Researcher: The target is an N-terminal domain-containing protein from Candidatus Falkowbacteria.

Target sequence: MTISVKSNWTGSKNTSELVRKQIAERWGEDEAKRYNPFENCLTFKQWLKNGCVVRKDEKAIRSFIVIEKKDKKTGAVIEKRLKTIYLFYEKQVESRA

Starting binder sequence: NLPFDVFSIFAVLPLPGSDNPDDYVEVDVYFYVDKKTGKVDIIHVEEDYNAKNPGKYSVEVEIDSEKNSDGTYTIDAVIRPVKN

The two are predicted to dock like this:
């Protein structure tokens, strides 16, 4: 059964490469070629929603997104901060079905 | 059909040593409960800080559970931001 997963990922090329490098370090370059940020490297909640659970003792892959605070009246960016995103690659999860 | 149940807890907690309402952490804790024994395994903890110096902090998590005679679980959880 092919697991079909959809992500609302909005990251950049830099964060995608950051994740790909971590996959390559853990499972090799051939595996990293299979990385798809929309399908096979998702958050814990995204995996659960798609019927998958993260195996015990798996370590998350870390990425980030930029959070912008904007002035509601002008739309100008007032503040930026980084939010750590915890991801799990498909080799770290098992189907619940 | 899995040998465990999956649960999560979400909390928004003030950071220790700060009176600033903008100094907080949002914590998601994911854990398994063994269906046979009721024993808990914390699987994954996510920490999202709203603070100037988030590296000064970490989150301590303790979860315990007991399986009741009716098949439900009693869950006791402590989620505590700490200053390193």

Modeller: All structures and binding outcomes here are predictions from modelled complexes, not measurements.

Researcher: Is the Tyr30Leu variant predicted to bind better than the starting binder?

Modeller: No, predicted worse, so the starting binder remains the current lead. The mutation replaces an aromatic ring on the binder's second strand with a smaller, branched side chain. Neither version docks reliably, so contacts can't explain the decline.

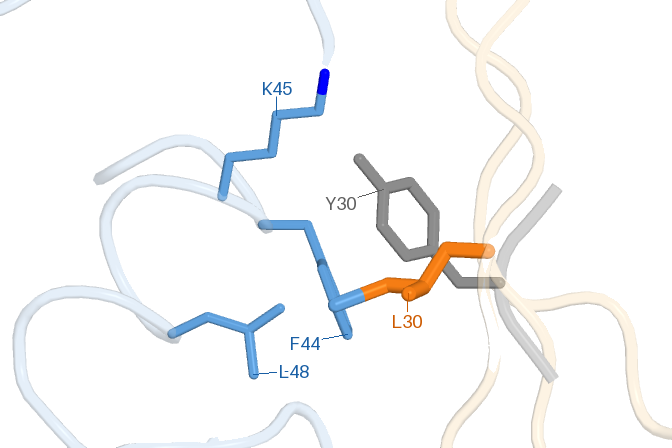
Binder mutation Tyr30Leu with target Phe44, Lys45 and Leu48, showing the old side chain in gray, the new in orange and target residues in blue. Throughout, dashed lines are the polar contacts of just the one model drawn; some don't hold up in repeat predictions, and the text doesn't count them.

Researcher: Tell me what Tyr30Ile with Tyr32Trp does to affinity.

Modeller: It lowers predicted affinity. Along the second strand, one ring is removed and another enlarged. The binder's placement stays uncertain, and this variant alone can't separate the two effects.

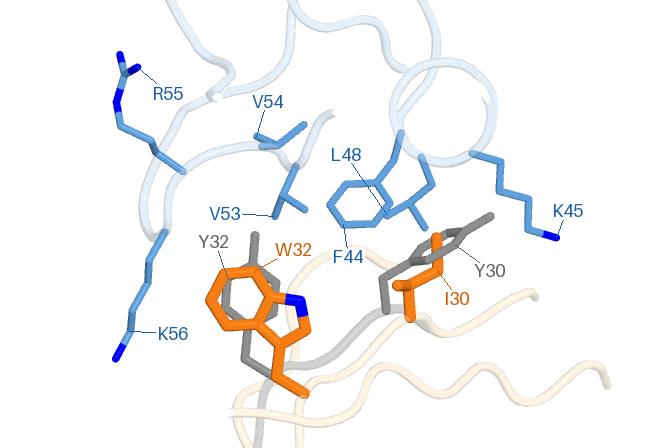
Tyr30Ile and Tyr32Trp with target residues including Phe44, Lys45, Val54 and Lys56.

Researcher: Might Leu2His make this a weaker binder?

Modeller: Not weaker, just about equivalent in the prediction. A more polar ring replaces leucine in the binder's N-terminal loop, with no dependable contacts before or after. Leucine stays.

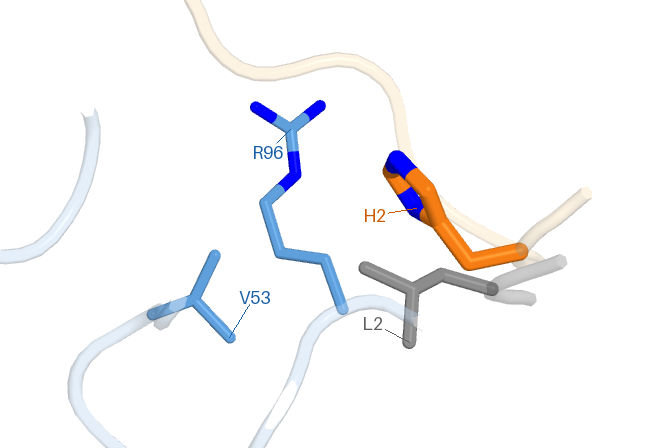
Leu2His with target Val53 and Arg96.

Researcher: Is Glu46Ala better, worse or the same as the current lead?

Modeller: Predicted worse. Alanine removes the charge and most of the side chain at this third-strand position. Without a settled pose, I can't say which loss matters.

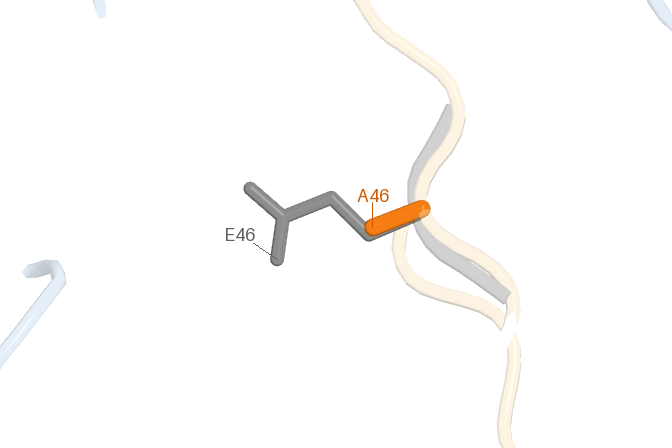
Glu46Ala, with the old binder overlaid on the new pose and no target residue close enough to draw.

Researcher: What would you anticipate from Glu46Lys with Asp48Tyr?

Modeller: A decline in predicted binding. The third strand loses two acids and gains a positive charge. That may suit this lysine-rich target poorly, but the docking is too uncertain to identify any repulsion.

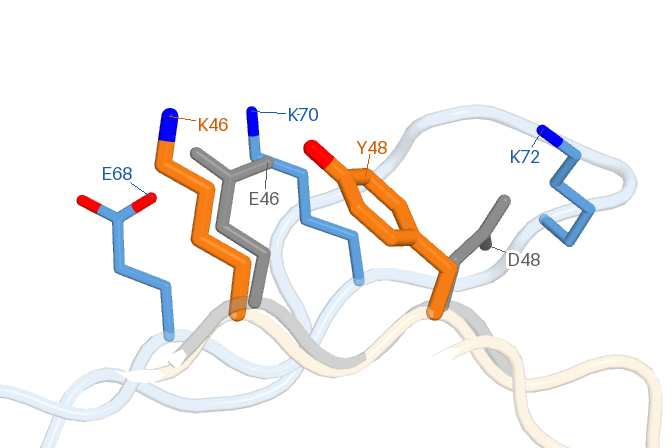
Glu46Lys and Asp48Tyr with target Glu68, Lys70 and Lys72, the old binder overlaid on the new pose.

Researcher: True or false: Tyr32Trp alone weakens binding.

Modeller: False; predicted binding barely shifts, and the pose remains unresolved. Since the larger ring is tolerated by itself, Tyr30Ile probably caused the earlier pair's decline, which would fit the Tyr30Leu result.

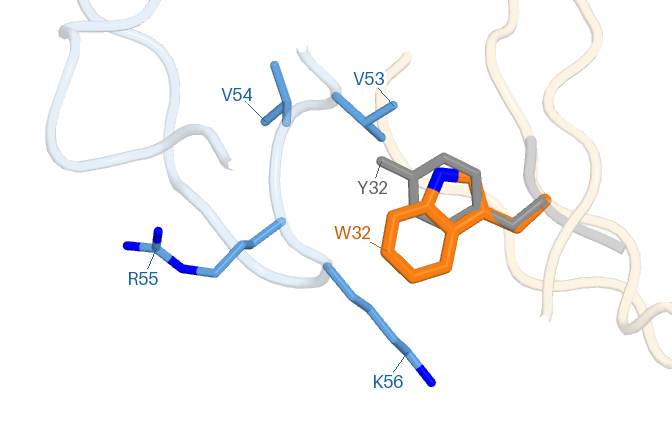
Tyr32Trp with target Val53, Val54, Arg55 and Lys56.

Researcher: Is the Asp48Gln variant predicted to be the better binder?

Modeller: No, predicted comparable. A longer, neutral amide replaces the third-strand acid. Neither version finds a definite site, so this says little about that charge in a docked binder.

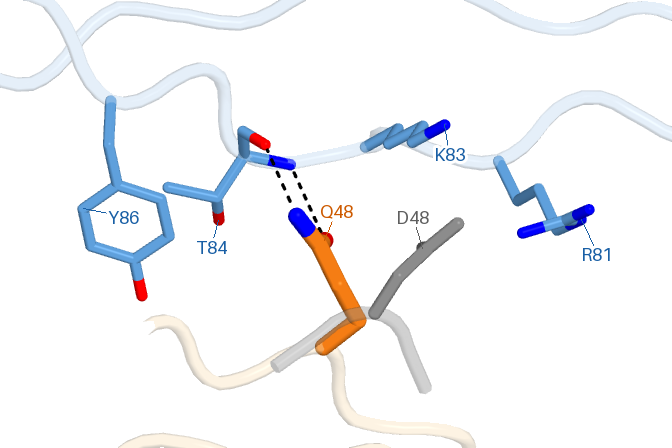
Asp48Gln with target Arg81, Lys83, Thr84 and Tyr86.

Researcher: What does Tyr30Lys with Glu47Met do to affinity?

Modeller: It lowers predicted affinity, again without trustworthy contacts. Either mutation could be responsible, though every variant so far that removes the ring at binder position 30 fares worse. The starting binder is still the current lead.

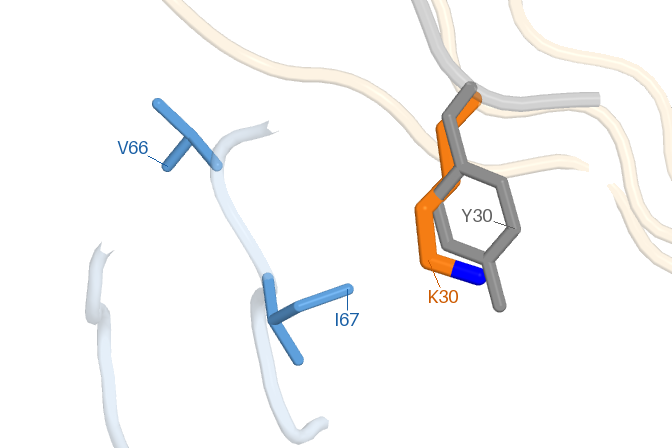
Tyr30Lys with target Val66 and Ile67, the old binder overlaid on the new pose.

Researcher: I wonder whether Phe4Val weakens binding.

Modeller: It is predicted to be roughly equivalent. This shrinks a hydrophobic side chain on the first strand, but there is no well-defined interface on which to judge it. Phenylalanine stays.

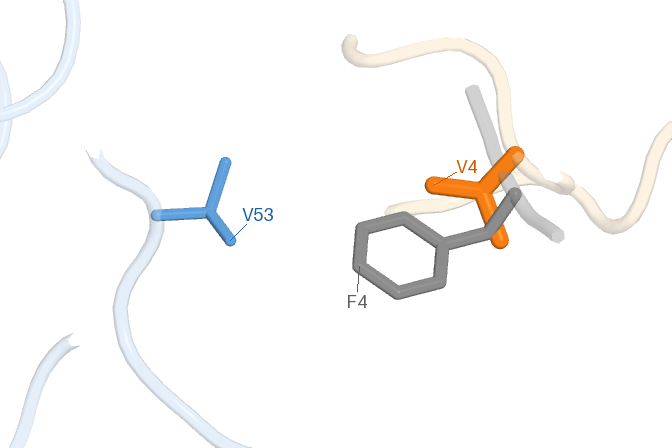
Phe4Val with target Val53.

Researcher: Is Leu2Phe with Tyr49Phe better, worse or the same?

Modeller: Predicted better, and it becomes the current lead. The binder now adopts a credible pose. Its loop residue Phe2 rests against target Val53 and Arg96, while Phe49, on the third strand, only grazes target Arg81. An aromatic ring suits both valine's hydrophobic surface and arginine's flat end, so Phe2 may contribute more, but neither mutation is isolated.

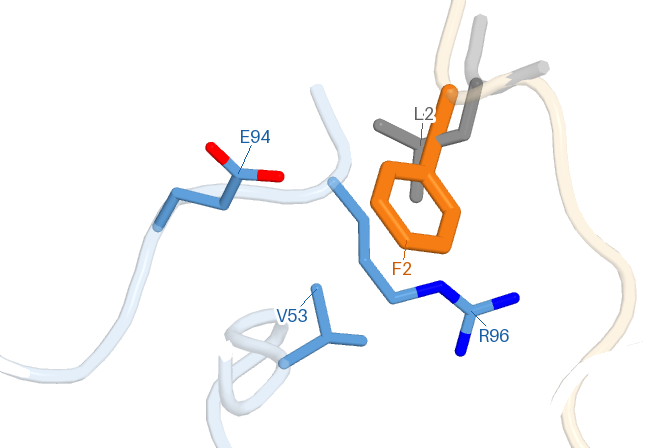
Leu2Phe with target Val53, Glu94 and Arg96.

Researcher: What outcome would you expect from Ile43Val?

Modeller: A predicted improvement, which we carry forward. On the binder's third strand, Ile43 touches target Phe44, Val54 and Lys56; the shorter valine keeps only Phe44. Elsewhere, binder Asn50 gains a hydrogen bond to target Arg81. Trimming a methyl group may let the strand settle more comfortably while staying hydrophobic against the target's ring.

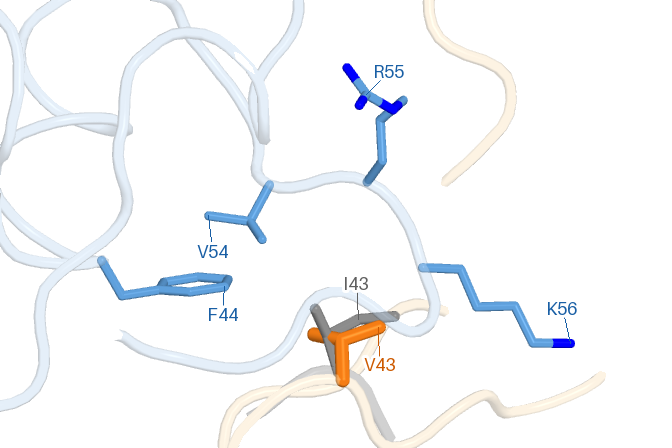
Ile43Val with target Phe44, Val54, Arg55 and Lys56.

Researcher: True or false: Glu47Asp makes the binder weaker.

Modeller: True, it is predicted to be far weaker. Binder Glu47 only brushes target Tyr86, yet with aspartate the pose is no longer reliable. The charge is unchanged, and so light a contact hardly explains the result. Aspartate is less favorable in β-strands, so it may unsettle the third strand.

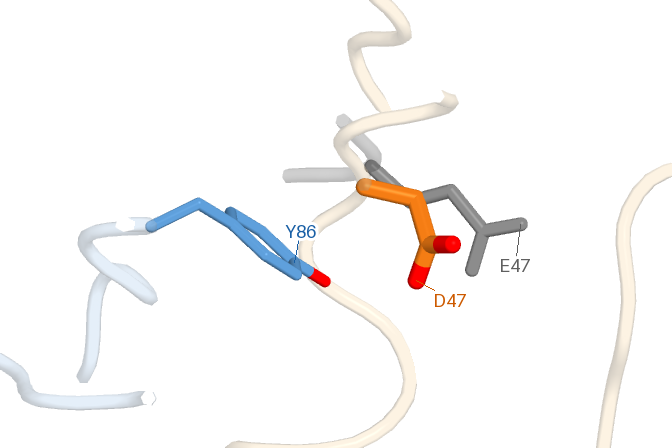
Glu47Asp with target Tyr86.

Researcher: Is a variant with Phe2Leu, Val43Glu and His44Tyr predicted to bind better?

Modeller: No, predicted far worse, with no dependable docking. In the current lead, Phe2 meets target Val53 and Arg96, Val43 meets target Phe44, and His44 nestles against target Phe44, Tyr86 and Phe88. The variant removes the loop's ring, puts a charge at a hydrophobic contact and enlarges a residue amid aromatics. Any of these could hurt.

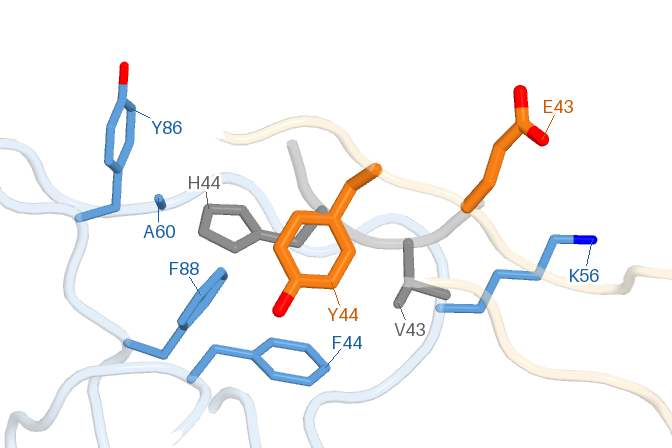
Val43Glu and His44Tyr with target Phe44, Lys56, Ala60, Tyr86 and Phe88, the variant overlaid on the earlier design's pose.

Researcher: Tell me what Asp28Glu, Tyr30Phe and Val78Thr together do to affinity.

Modeller: They raise predicted affinity, giving a new current lead. On the second strand, Asp28 scarcely reaches target Lys45, whereas the longer Glu28 forms a salt bridge with it. Phe30 lies against target Phe44 and Lys45 as tyrosine does, so that contact needs no hydroxyl. Position 78, on the fifth strand, makes no consistent target contact either way. Binder Asp22 also gains a salt bridge to target Lys69. Glutamate's reach is a plausible explanation, though the mutations share the credit.

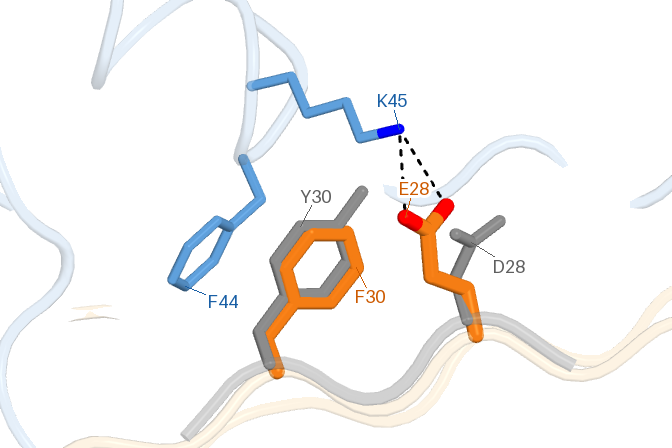
Asp28Glu and Tyr30Phe with target Phe44 and Lys45.

Researcher: Would Glu28Asp, Phe30Tyr and Asn50Asp make it a weaker binder?

Modeller: Yes, far weaker in the prediction. Asp28 gives up the salt bridge to target Lys45, while Tyr30 keeps the ring's contacts. On the third strand, Asp50 loses asparagine's hydrogen bond to target Arg81 and sits near target Glu79, a like charge. Binder Phe4 and Val43 also lose the contact they have in the current lead with target Lys56, and binder Phe49 loses a backbone hydrogen bond to Arg81. The two reversions merely restore residues of an earlier lead, so repulsion at Asp50 probably adds to the damage.

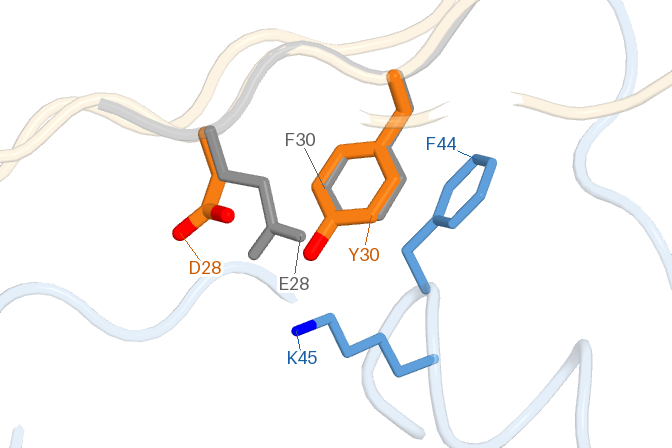
Glu28Asp and Phe30Tyr with target Phe44 and Lys45.

Researcher: Is Phe4Tyr with Glu46Arg and Asp48Thr better, worse or the same?

Modeller: Predicted much worse, and the pose becomes uncertain. In the current lead, Phe4 leans on target Lys56 and Glu46 on target Tyr86, while Asp48 forms a salt bridge with target Arg81 and touches target Lys83. Removing both acids and adding arginine near that basic patch seems unfavorable, but I can't separate this from the hydroxyl added at position 4.

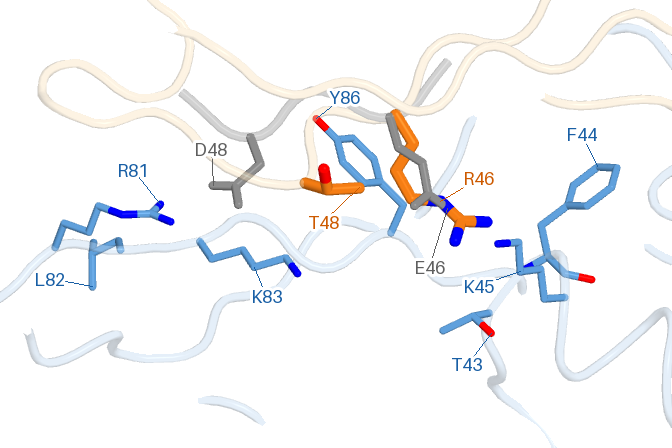
Glu46Arg and Asp48Thr with target residues including Lys45, Arg81, Lys83 and Tyr86, the variant overlaid on the earlier design's pose.

Researcher: What would you anticipate from Asp22Ser with Asn50His?

Modeller: An improvement in predicted binding, and both are kept. Binder His50 preserves the hydrogen bond to target Arg81 and also lays its ring against that arginine. In the binder's loop, Ser22 gives up the salt bridge to target Lys69 and finds no lasting partner, and binder Phe49 loses its backbone hydrogen bond to Arg81. Histidine's added packing may outweigh those losses, although serine could help in ways the contacts don't show.

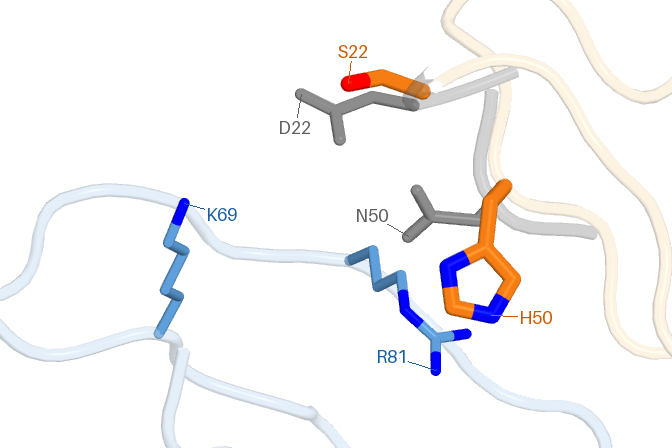
Asp22Ser and Asn50His with target Lys69 and Arg81.

Researcher: Which design is best overall?

Modeller: That last variant, which has a confidently modelled interface and is predicted to bind far better than the start. It carries Leu2Phe, Asp22Ser, Asp28Glu, Tyr30Phe, Ile43Val, Tyr49Phe, Asn50His and Val78Thr.

Final binder sequence: NFPFDVFSIFAVLPLPGSDNPSDYVEVEVFFYVDKKTGKVDIVHVEEDFHAKNPGKYSVEVEIDSEKNSDGTYTIDATIRPVKN

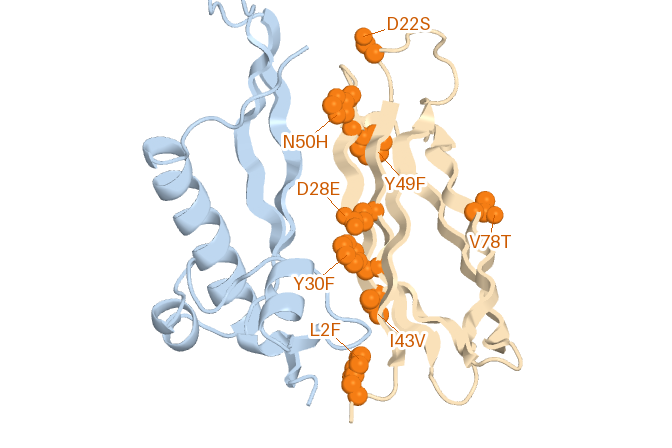
The whole final complex, with the target pale blue, the binder pale orange and side chains that differ from the start as orange spheres.

Researcher: What does this target want from a binder?

Modeller: The predictions favor hydrophobic and aromatic cover around target Phe44. The binder supplies rings at positions 30 and 32, a compact valine at 43, and His44, which also reaches target Tyr86 and Phe88. Binder Tyr32 additionally hydrogen-bonds to the backbone of target Val54. Nearby, binder Phe2, Phe4 and Val6 cover target Val53, Lys56 and Leu48, respectively.

Around that patch, they favor acids that reach the target's basic residues: binder Glu28 to Lys45, Asp41 to Lys56 and Asp48 to Arg81. Binder position 50 suits a side chain that can both hydrogen-bond to and lie against target Arg81. Glutamates suit binder positions 46 and 47, where the first touches target Tyr86 and the second makes a backbone hydrogen bond to it.

The clearest things to avoid, from single mutations, are aspartate at binder position 47 and, with less certain structures, leucine at 30 and alanine at 46. Combined mutations also suggest avoiding an acid at 43 or 50 and a positive charge at 46.